Client: The target is the DCD domain of soybean DCD domain-containing protein NRP-A: ETIGGYIFVCNNDTMAENLQRQLFGLPPRYRDSVRTITPGLPIFLYNYSTHQLHGIFEAASFGGSNIDPTAWEDKKCPGESRFPAQVQVITRKVCEPLEEDSFRPILHHYDGPKFRLELSVPEALSLLDIFAN

The starting antibody Fv, its heavy (HC) and light (LC) chains each numbered sequentially, is: VH: QVQLVQSGAEVKKPGASVKVSCKGSGYTFSYYDLHWVRQAPGQRLEWIGEIWIDFGIKKYNQKFKGRVTLTVDISASTAYMELSSLRSEDTAVYYCARDLDEDESNNLEIWGQGTLVTVSS VL: DVVMTQSPLSLPVTPGEPASISCRSSQSRLSSRGSKFLNWYLQKPGQSPQLLIYGGSKRLSGVPDRFSGSGSGTDFTLKISRVEAEDVGVYYCMQATYYTNTFGQGTKVEIK

Co-folded model of the target and the binder:
Amino acid sequence: ETIGGYIFVCNNDTMAENLQRQLFGLPPRYRDSVRTITPGLPIFLYNYSTHQLHGIFEAASFGGSNIDPTAWEDKKCPGESRFPAQVQVITRKVCEPLEEDSFRPILHHYDGPKFRLELSVPEALSLLDIFAN
Amino acid sequence: QVQLVQSGAEVKKPGASVKVSCKGSGYTFSYYDLHWVRQAPGQRLEWIGEIWIDFGIKKYNQKFKGRVTLTVDISASTAYMELSSLRSEDTAVYYCARDLDEDESNNLEIWGQGTLVTVSS
Amino acid sequence: DVVMTQSPLSLPVTPGEPASISCRSSQSRLSSRGSKFLNWYLQKPGQSPQLLIYGGSKRLSGVPDRFSGSGSGTDFTLKISRVEAEDVGVYYCMQATYYTNTFGQGTKVEIK
Repeated sequence: ETIGGYIFVCNNDTMAENLQRQLFGLPPRYRDSVRTITPGLPIFLYNYSTHQLHGIFEAASFGGSNIDPTAWEDKKCPGESRFPAQVQVITRKVCEPLEEDSFRPILHHYDGPKFRLELSVPEALSLLDIFAN
Repeated sequence: QVQLVQSGAEVKKPGASVKVSCKGSGYTFSYYDLHWVRQAPGQRLEWIGEIWIDFGIKKYNQKFKGRVTLTVDISASTAYMELSSLRSEDTAVYYCARDLDEDESNNLEIWGQGTLVTVSS
Repeated sequence: DVVMTQSPLSLPVTPGEPASISCRSSQSRLSSRGSKFLNWYLQKPGQSPQLLIYGGSKRLSGVPDRFSGSGSGTDFTLKISRVEAEDVGVYYCMQATYYTNTFGQGTKVEIK
């Protein structure tokens, strides 16, 4: 089963570092799904402080664990990232951020107990269409 | 050894607040979500809420809306649950529990020892 | 609101005999994955709850293979193939969802 895109999550405290490093990271529980990311996959960044979805990015690497272990380093465990499930990204197109009401109907973000961040091909295409408008 | 150690028992009057602490050890505290669950005498377990420590995302059982606040001090490896406007029916043992953090689910693997909170006039 | 209903509520057993506990969820429409978010817990007398089964049927490391979980849709079962004295306590199912986590009433298993 092929994923069509992926959403990474940040907040107001971490967003600048995601963008400056051109590296997106998620907690350890996402490590297996992040490993399915291949170069060229559409990537989006959701800021849960603002409830805005940012895009359009794309994977510049395979997803992996601790690509940069110093990114978001855990003070109690030096050399270990708080967000070890990582992918390098590049900007595909600078777009206006989307408000949650505009993209929520497309996404199955709430289907299970945790955020579902993998996008199906139809979900990713619909999301790209919204960004184009 | 992975463990969660909670603060001691509390006795409160109706209308007061209580703040229970939960200190994690033996693991990287920010890597796992933490849940709070209570059990009134002779009653079932009741989920209060959770905090996704890495992102600071908090989710609350609607029953407690407006009365419960979850916080965390990552540097101290300690989480807190504050319950306000206490009533006699809030008398219970309060547990913290660490999520196994697998399968995109809520699997409460490691539990604290529990904190008895008694609310009486 | 999710409602979890367990039966029986009290289950006296003889050591060495099987036991079966059922759990029904009111929330059948979550998704095809919803049945994978069911847990079973045991609370031994005077102790904190302990996780036995997650994902509907996966045993947590260290849980004896006499415990098995099964079920789909809204109906789930925990089986103990041969009850031992150490298995006494209250068993709870729990349904996890995005919005809430809901425990059943509990099933008290005791030696008769």

Consultant: Every structure and binding outcome here is predicted rather than measured.

Client: The first candidate puts arginine in place of LC Tyr98, which rests against the target's Tyr110, Pro113 and Phe115. What happens?

Consultant: Predicted binding is about the same, so the starting design remains our template. Arginine forms a salt bridge with target Glu100 but lies against positively charged Arg104 and gives up the ring's contacts. Gains and losses may cancel.

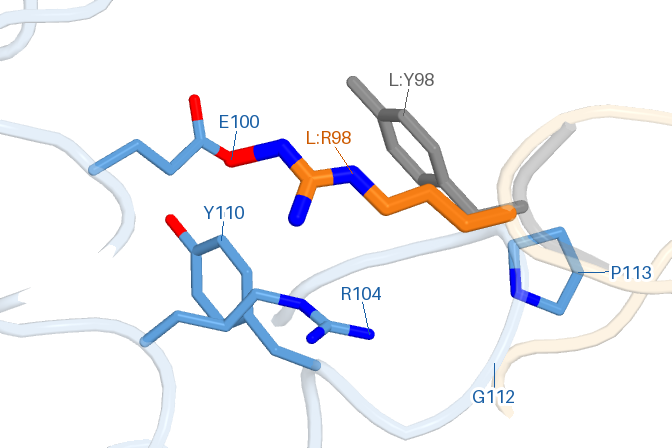
Arginine (new, orange) in place of LC Tyr98 (old, gray), with target Glu100, Arg104 and Tyr110 (blue). Each close-up shows one of several predicted models, with close polar atoms joined by dashes; a bond that most other predictions lack is treated as absent in the text.

Client: Suppose that substitution comes with arginine in place of HC Trp52 and asparagine in place of LC Arg33. The tryptophan lies against target Lys114 and Phe115, while LC Arg33 grazes Arg116.

Consultant: This is expected to enhance affinity, and all three enter the template. LC Arg98 pairs with target Glu100 and Asp101, HC Arg52 hydrogen-bonds to the Pro113 backbone and touches Lys114, and LC Asn33 makes no lasting contact. The added polar bonds may explain the gain, though this comparison cannot divide the credit.

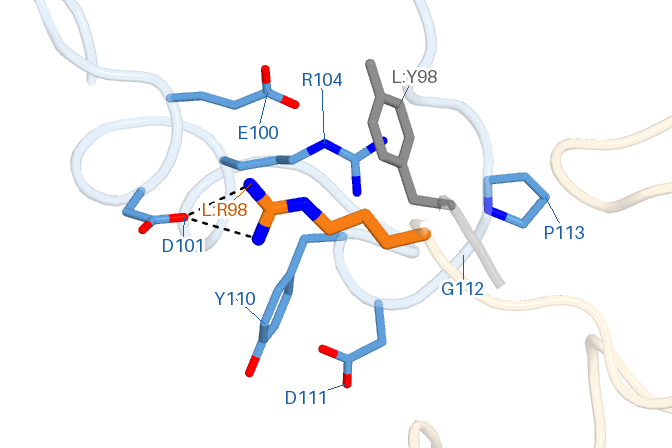
Arginine in place of LC Tyr98, with target Glu100, Asp101 and Arg104.

Client: What about isoleucine in place of HC Phe55, tryptophan in place of HC Glu104 and leucine in place of LC Phe37? On the target, the first covers Val9, Leu26, Pro27 and Tyr30, the second His109 and Lys114 through Arg116, and the third His109, Gly112 and Pro113.

Consultant: The predicted effect is strongly negative. No reliable binding arrangement emerges, so contacts cannot tell us why.

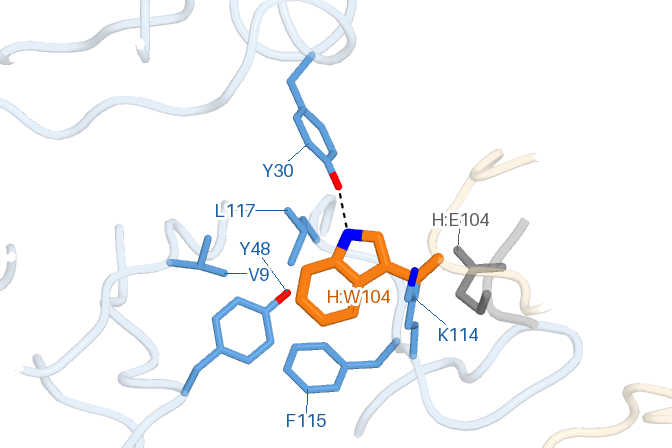
Tryptophan in place of HC Glu104, with target Tyr30, Tyr48 and Lys114.

Client: And tyrosine back in place of LC Arg98, the partner of target Glu100 and Asp101?

Consultant: That is expected to hurt. Tyrosine hydrogen-bonds to Glu100 but cannot form salt bridges. Positive charge seems useful in this template, where it reaches both acids.

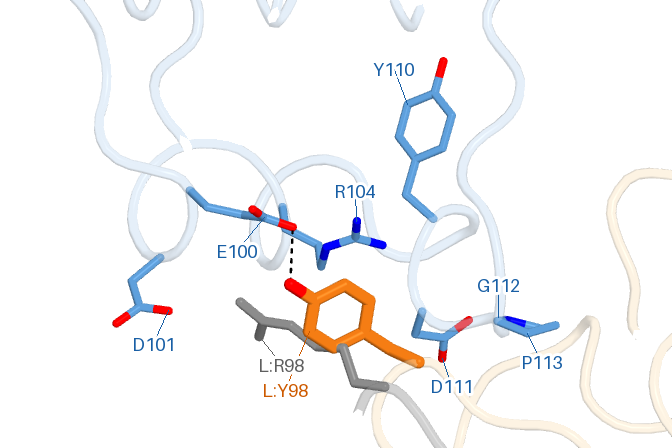
Tyrosine in place of LC Arg98, with target Glu100, Asp101 and Arg104.

Client: Take tryptophan in place of HC Arg52, methionine in place of HC Phe55 and glutamine in place of HC Glu104. The originals contact the target's Pro113 and Lys114, its Val9 patch and its Lys114 loop, respectively.

Consultant: This candidate is far inferior by the score. The bond from HC position 52 to Pro113 disappears, methionine trades target Tyr30 for Phe83, and glutamine retains only Arg116. A looser hold on the loop may contribute.

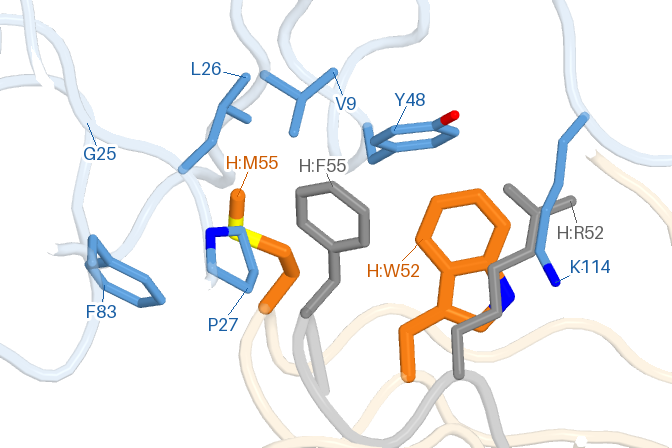
Methionine in place of HC Phe55 and tryptophan in place of HC Arg52, with target Val9, Tyr48 and Lys114.

Client: How about alanine in place of HC Ile57, which touches target Tyr48, and isoleucine in place of LC Thr97, which skims Asp111 through Pro113?

Consultant: The predicted effect is neutral, and the template stands. Alanine still reaches Tyr48 and isoleucine remains peripheral, suggesting some tolerance at both positions.

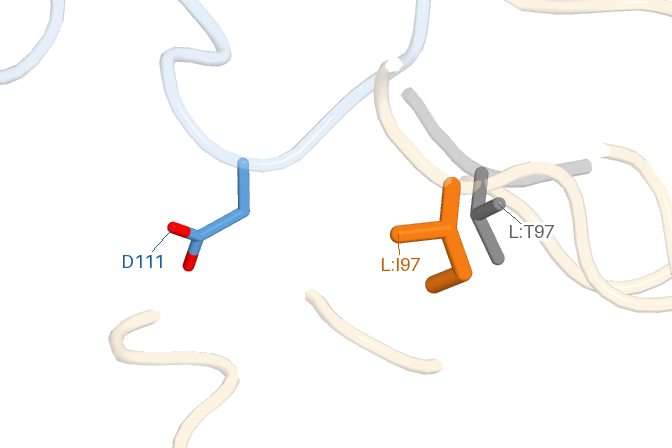
Isoleucine in place of LC Thr97, with target Asp111.

Client: Next is tryptophan in place of HC Arg52, which bonds to target Pro113, with histidine in place of LC Arg29, which brushes Asp111.

Consultant: Expected affinity hardly moves, so neither is kept. Histidine has no stable contact, and tryptophan loses the bond but still lies against target Lys114. Either large side chain may serve at HC position 52.

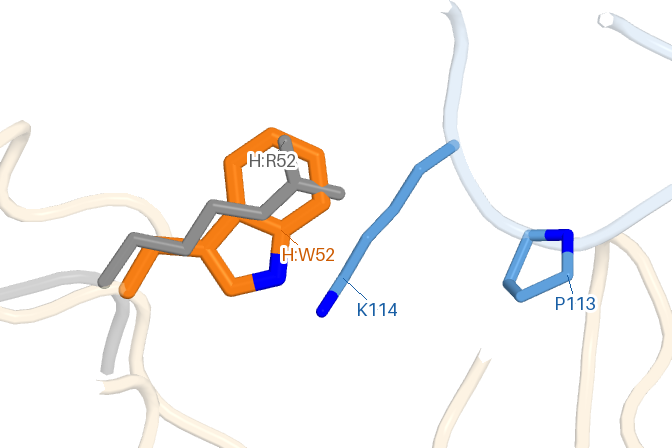
Tryptophan in place of HC Arg52, with target Pro113 and Lys114.

Client: Consider glutamine in place of that same HC Arg52, valine in place of HC Ile57, beside target Tyr48, and phenylalanine in place of HC Ser105, whose backbone bonds to target Lys114.

Consultant: Together they are predicted to diminish binding sharply. Valine keeps Tyr48, but glutamine and phenylalanine make only glancing contact. Losing bonds to Pro113 and Lys114 is a plausible cause.

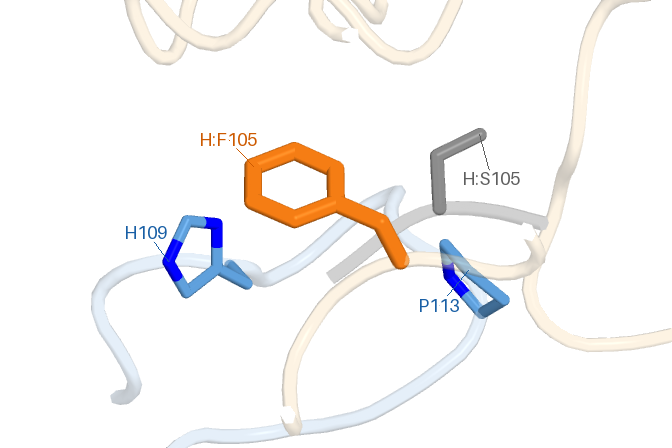
Phenylalanine in place of HC Ser105, with target His109 and Pro113.

Client: What of glutamine in place of HC Asp54 and valine in place of HC Lys59? The aspartate pairs with target Arg29 and touches Pro27, and the lysine bonds to the Pro113 backbone.

Consultant: They are expected to hurt badly. Glutamine touches target Pro27 and Phe83 without the salt bridge, valine finds no steady partner, and the antibody shifts. The original polar contacts probably help position it.

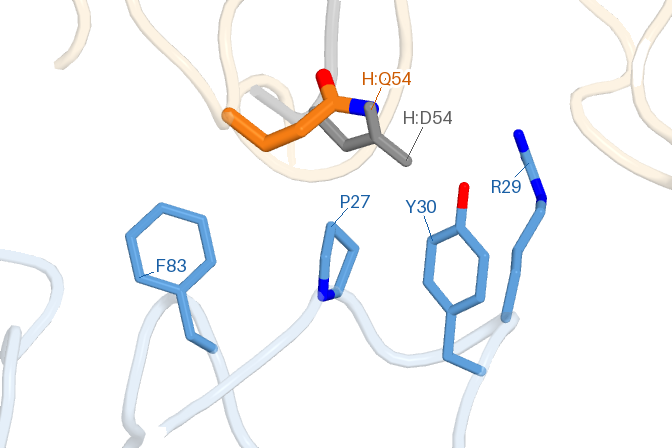
Glutamine in place of HC Asp54, with target Pro27, Arg29 and Phe83.

Client: Now glutamine in place of HC Arg52, methionine in place of HC Phe55 and tyrosine in place of LC Arg98. Their target partners include Pro113, the Val9 patch and the acidic pair, respectively.

Consultant: Predicted affinity falls steeply. Glutamine scarcely reaches the target, methionine loses Leu26 and Tyr30, and tyrosine forfeits the salt bridges. Weakening separate regions together probably compounds the cost.

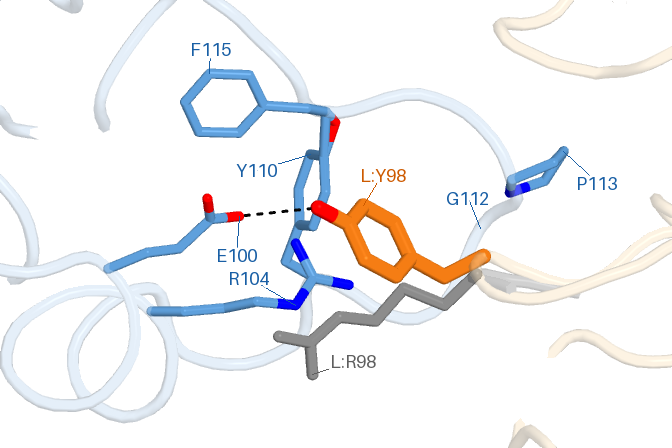
Tyrosine in place of LC Arg98, with target Glu100, Arg104 and Tyr110.

Client: And tyrosine in place of LC Arg29, at the edge of target Asp111, with glycine in place of LC Arg98, which engages the acidic pair?

Consultant: These are expected to reduce affinity greatly. Glycine leaves no side chain for the acids, but the modelled complex is too uncertain to confirm that explanation.

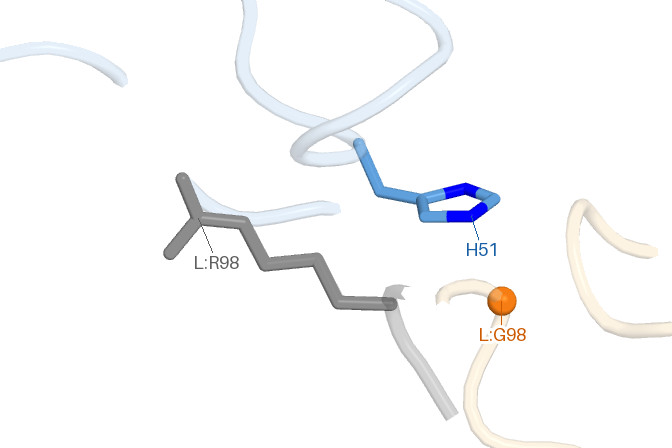
Glycine in place of LC Arg98, with target His51.

Client: Another candidate has methionine in place of HC Phe55, glycine in place of HC Asp101 and aspartate in place of HC Glu104. The originals meet the target's Val9 patch, Arg29 and Lys114 loop, respectively.

Consultant: It is probably inferior by the score, so the template holds. Methionine loses target Leu26, glycine drops the Arg29 salt bridge, and aspartate pairs with Arg116 but misses the rest of the loop. Reduced packing may outweigh that new pairing.

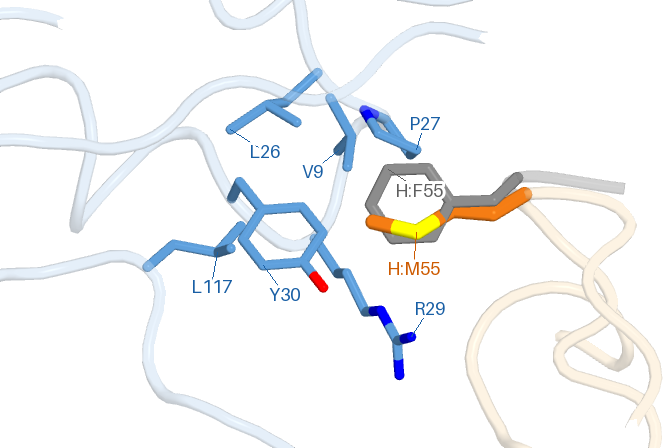
Methionine in place of HC Phe55, with target Val9, Leu26 and Tyr30.

Client: What does asparagine in place of HC Asp101 do alone, given that salt bridge to target Arg29?

Consultant: It is predicted to boost binding and joins the template. Asparagine only grazes Arg29, but target Lys114 gains a salt bridge from HC Glu50 and a hydrogen bond from HC Asn106, while losing its bond to HC Ser105. The benefit may come indirectly from that rearrangement.

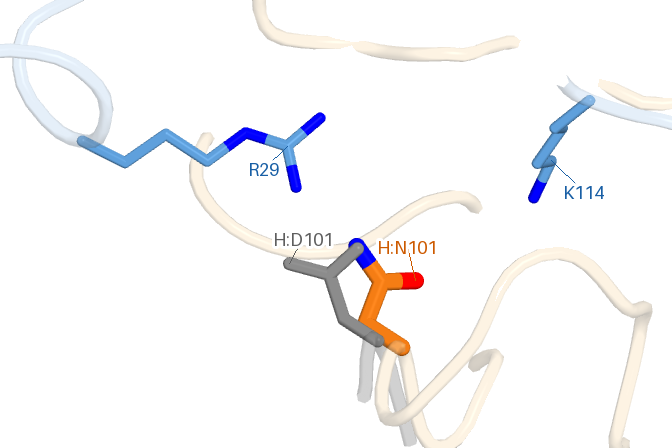
Asparagine in place of HC Asp101, with target Arg29 and Lys114.

Client: Then leucine in place of HC Phe55, on the target's Val9 patch, and alanine in place of LC Gly34, which has no regular partner?

Consultant: The predicted effect is negative. Alanine stays unengaged, and leucine keeps the backbone bond to target Tyr48 but packs only against Pro27. It seems unable to cover the patch as a broad ring does.

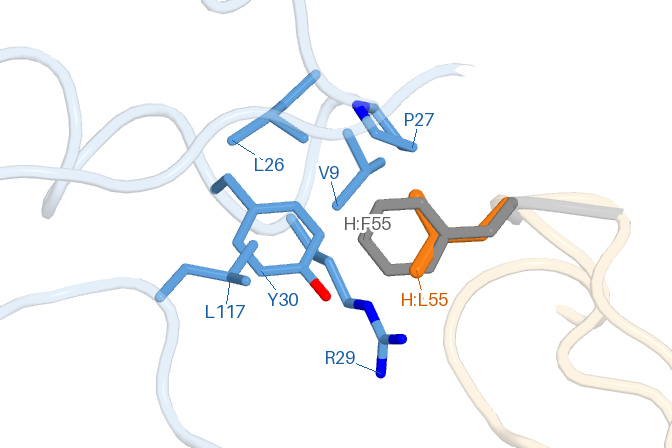
Leucine in place of HC Phe55, with target Val9, Pro27 and Tyr30.

Client: How about alanine in place of HC Lys59, methionine in place of HC Asn106 and tyrosine in place of LC Arg98? The originals bond to target Pro113, Lys114 and the acidic pair, respectively.

Consultant: That combination is expected to hurt severely. The antibody cannot be placed with confidence, so blaming the loss of those polar groups is only an inference.

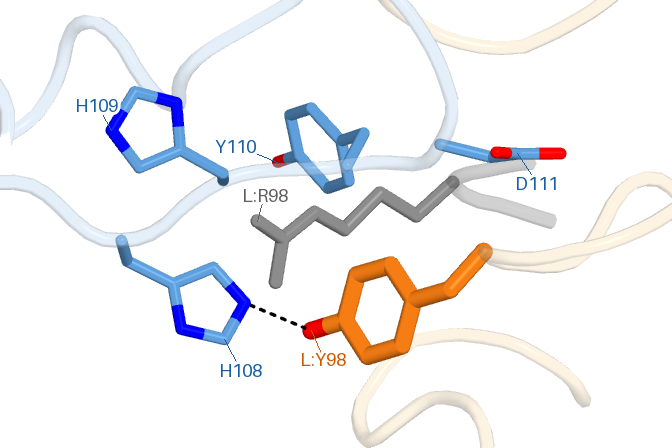
Tyrosine in place of LC Arg98, with target His108 through Asp111.

Client: What about methionine in place of HC Phe55 by itself? The ring covers target Val9, Leu26, Pro27 and Tyr30, and its backbone bonds to Tyr48.

Consultant: It is expected to reduce affinity. Methionine reaches the same patch, but the backbone bond goes, as do the bonds from HC Glu50 and HC Asn106 to target Lys114. A rigid ring may seat this region better than a flexible chain.

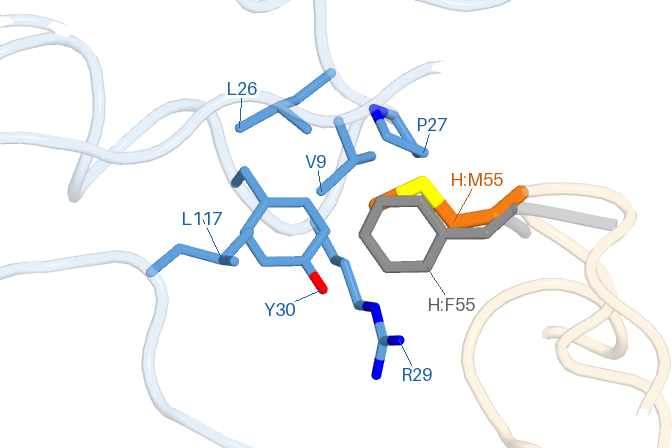
Methionine in place of HC Phe55, with target Val9, Leu26, Pro27 and Tyr30.

Client: Suppose we have asparagine in place of both LC Gln27 and LC Phe37. The glutamine brushes target Asp111, and the ring lies against His109 and Asp111 through Pro113.

Consultant: This is slightly superior by the score and becomes the template. LC Asn27 has no steady contact and LC Asn37 only skims the loop, while HC Asp33 gains a salt bridge to target Arg29. The local contacts do not explain the small gain.

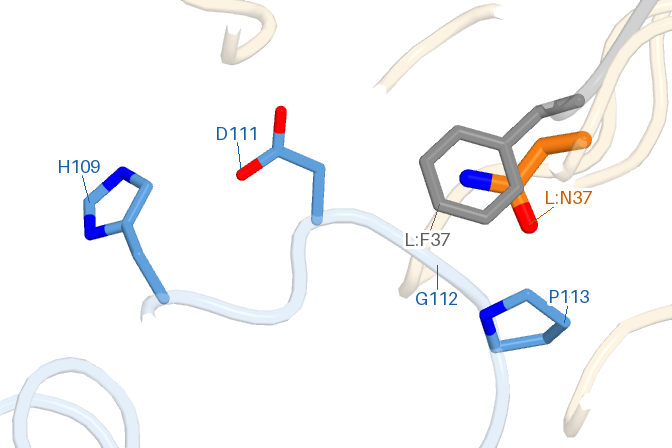
Asparagine in place of LC Phe37, with target His109, Asp111 and Pro113.

Client: On this template, what about tyrosine in place of LC Arg98, still paired with target Glu100 and Asp101?

Consultant: That is predicted to diminish binding. Tyrosine rests against Glu100 and Arg104 and hydrogen-bonds to Glu100, which apparently does not repay the lost salt bridges.

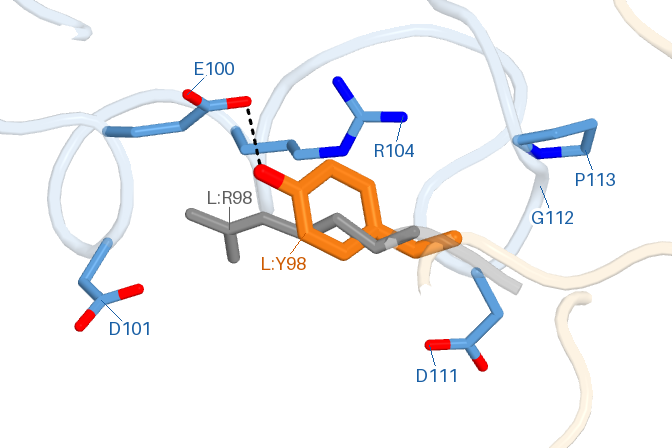
Tyrosine in place of LC Arg98, with target Glu100, Asp101 and Arg104.

Client: Take tryptophan in place of HC Arg52, tyrosine in place of HC Asp54 and methionine in place of LC Lys36. The arginine touches target Lys114, the aspartate pairs with Arg29, and the lysine has no stable partner.

Consultant: The predicted effect is heavily negative, with no dependable arrangement to inspect. Losing the Arg29 partner may matter, but these substitutions cannot be separated.

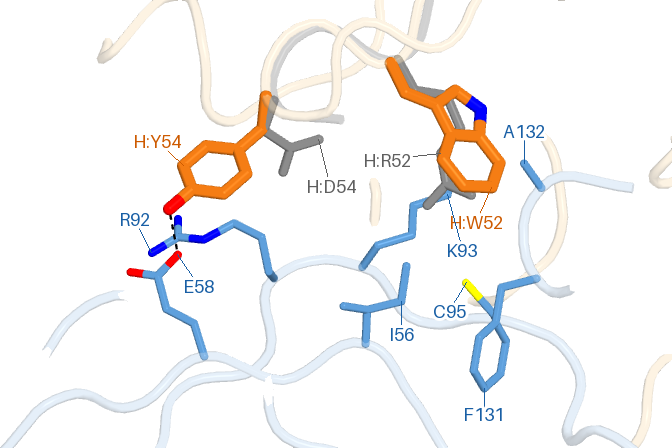
Tryptophan in place of HC Arg52 and tyrosine in place of HC Asp54, with target Ile56, Glu58 and Arg92.

Client: Which design is best overall?

Consultant: The one carrying HC Arg52 and Asn101 with LC Asn27, Asn33, Asn37 and Arg98. It is predicted to bind far better than the start, with a confidently modelled interface: VH: QVQLVQSGAEVKKPGASVKVSCKGSGYTFSYYDLHWVRQAPGQRLEWIGEIRIDFGIKKYNQKFKGRVTLTVDISASTAYMELSSLRSEDTAVYYCARDLNEDESNNLEIWGQGTLVTVSS VL: DVVMTQSPLSLPVTPGEPASISCRSSNSRLSSNGSKNLNWYLQKPGQSPQLLIYGGSKRLSGVPDRFSGSGSGTDFTLKISRVEAEDVGVYYCMQATRYTNTFGQGTKVEIK

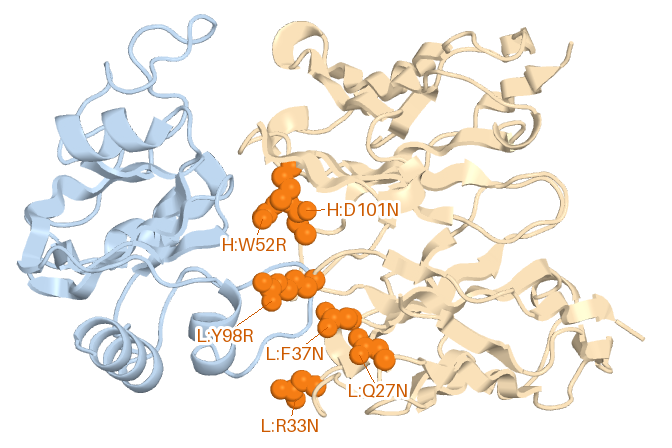
The final complex, with the target pale blue, the binder pale orange and side chains that differ from the start as orange spheres.

Client: So what does this target want from a binder?

Consultant: The predictions favor phenylalanine at HC position 55, covering the target's Val9, Leu26, Pro27 and Tyr30. They also favor matched charges: LC Arg98 for target Glu100 and Asp101, HC Asp33 and Asp54 for target Arg29, and HC Asp33, Glu50 and Asp99 for target Lys114. Along the target's Pro113 to Arg116 loop, the best model uses hydrogen bonds from HC Lys59 and Asn106, the long acidic side chain of HC Glu104, and a large residue at HC position 52.

They argue against aliphatic replacements for HC Phe55 and against removing the charge of LC Arg98. Candidates lacking HC Asp54 or Lys59 also fare poorly, though always alongside other substitutions. Not every salt bridge is worth keeping, however: at HC position 101, the predictions favor neutral asparagine over another acid.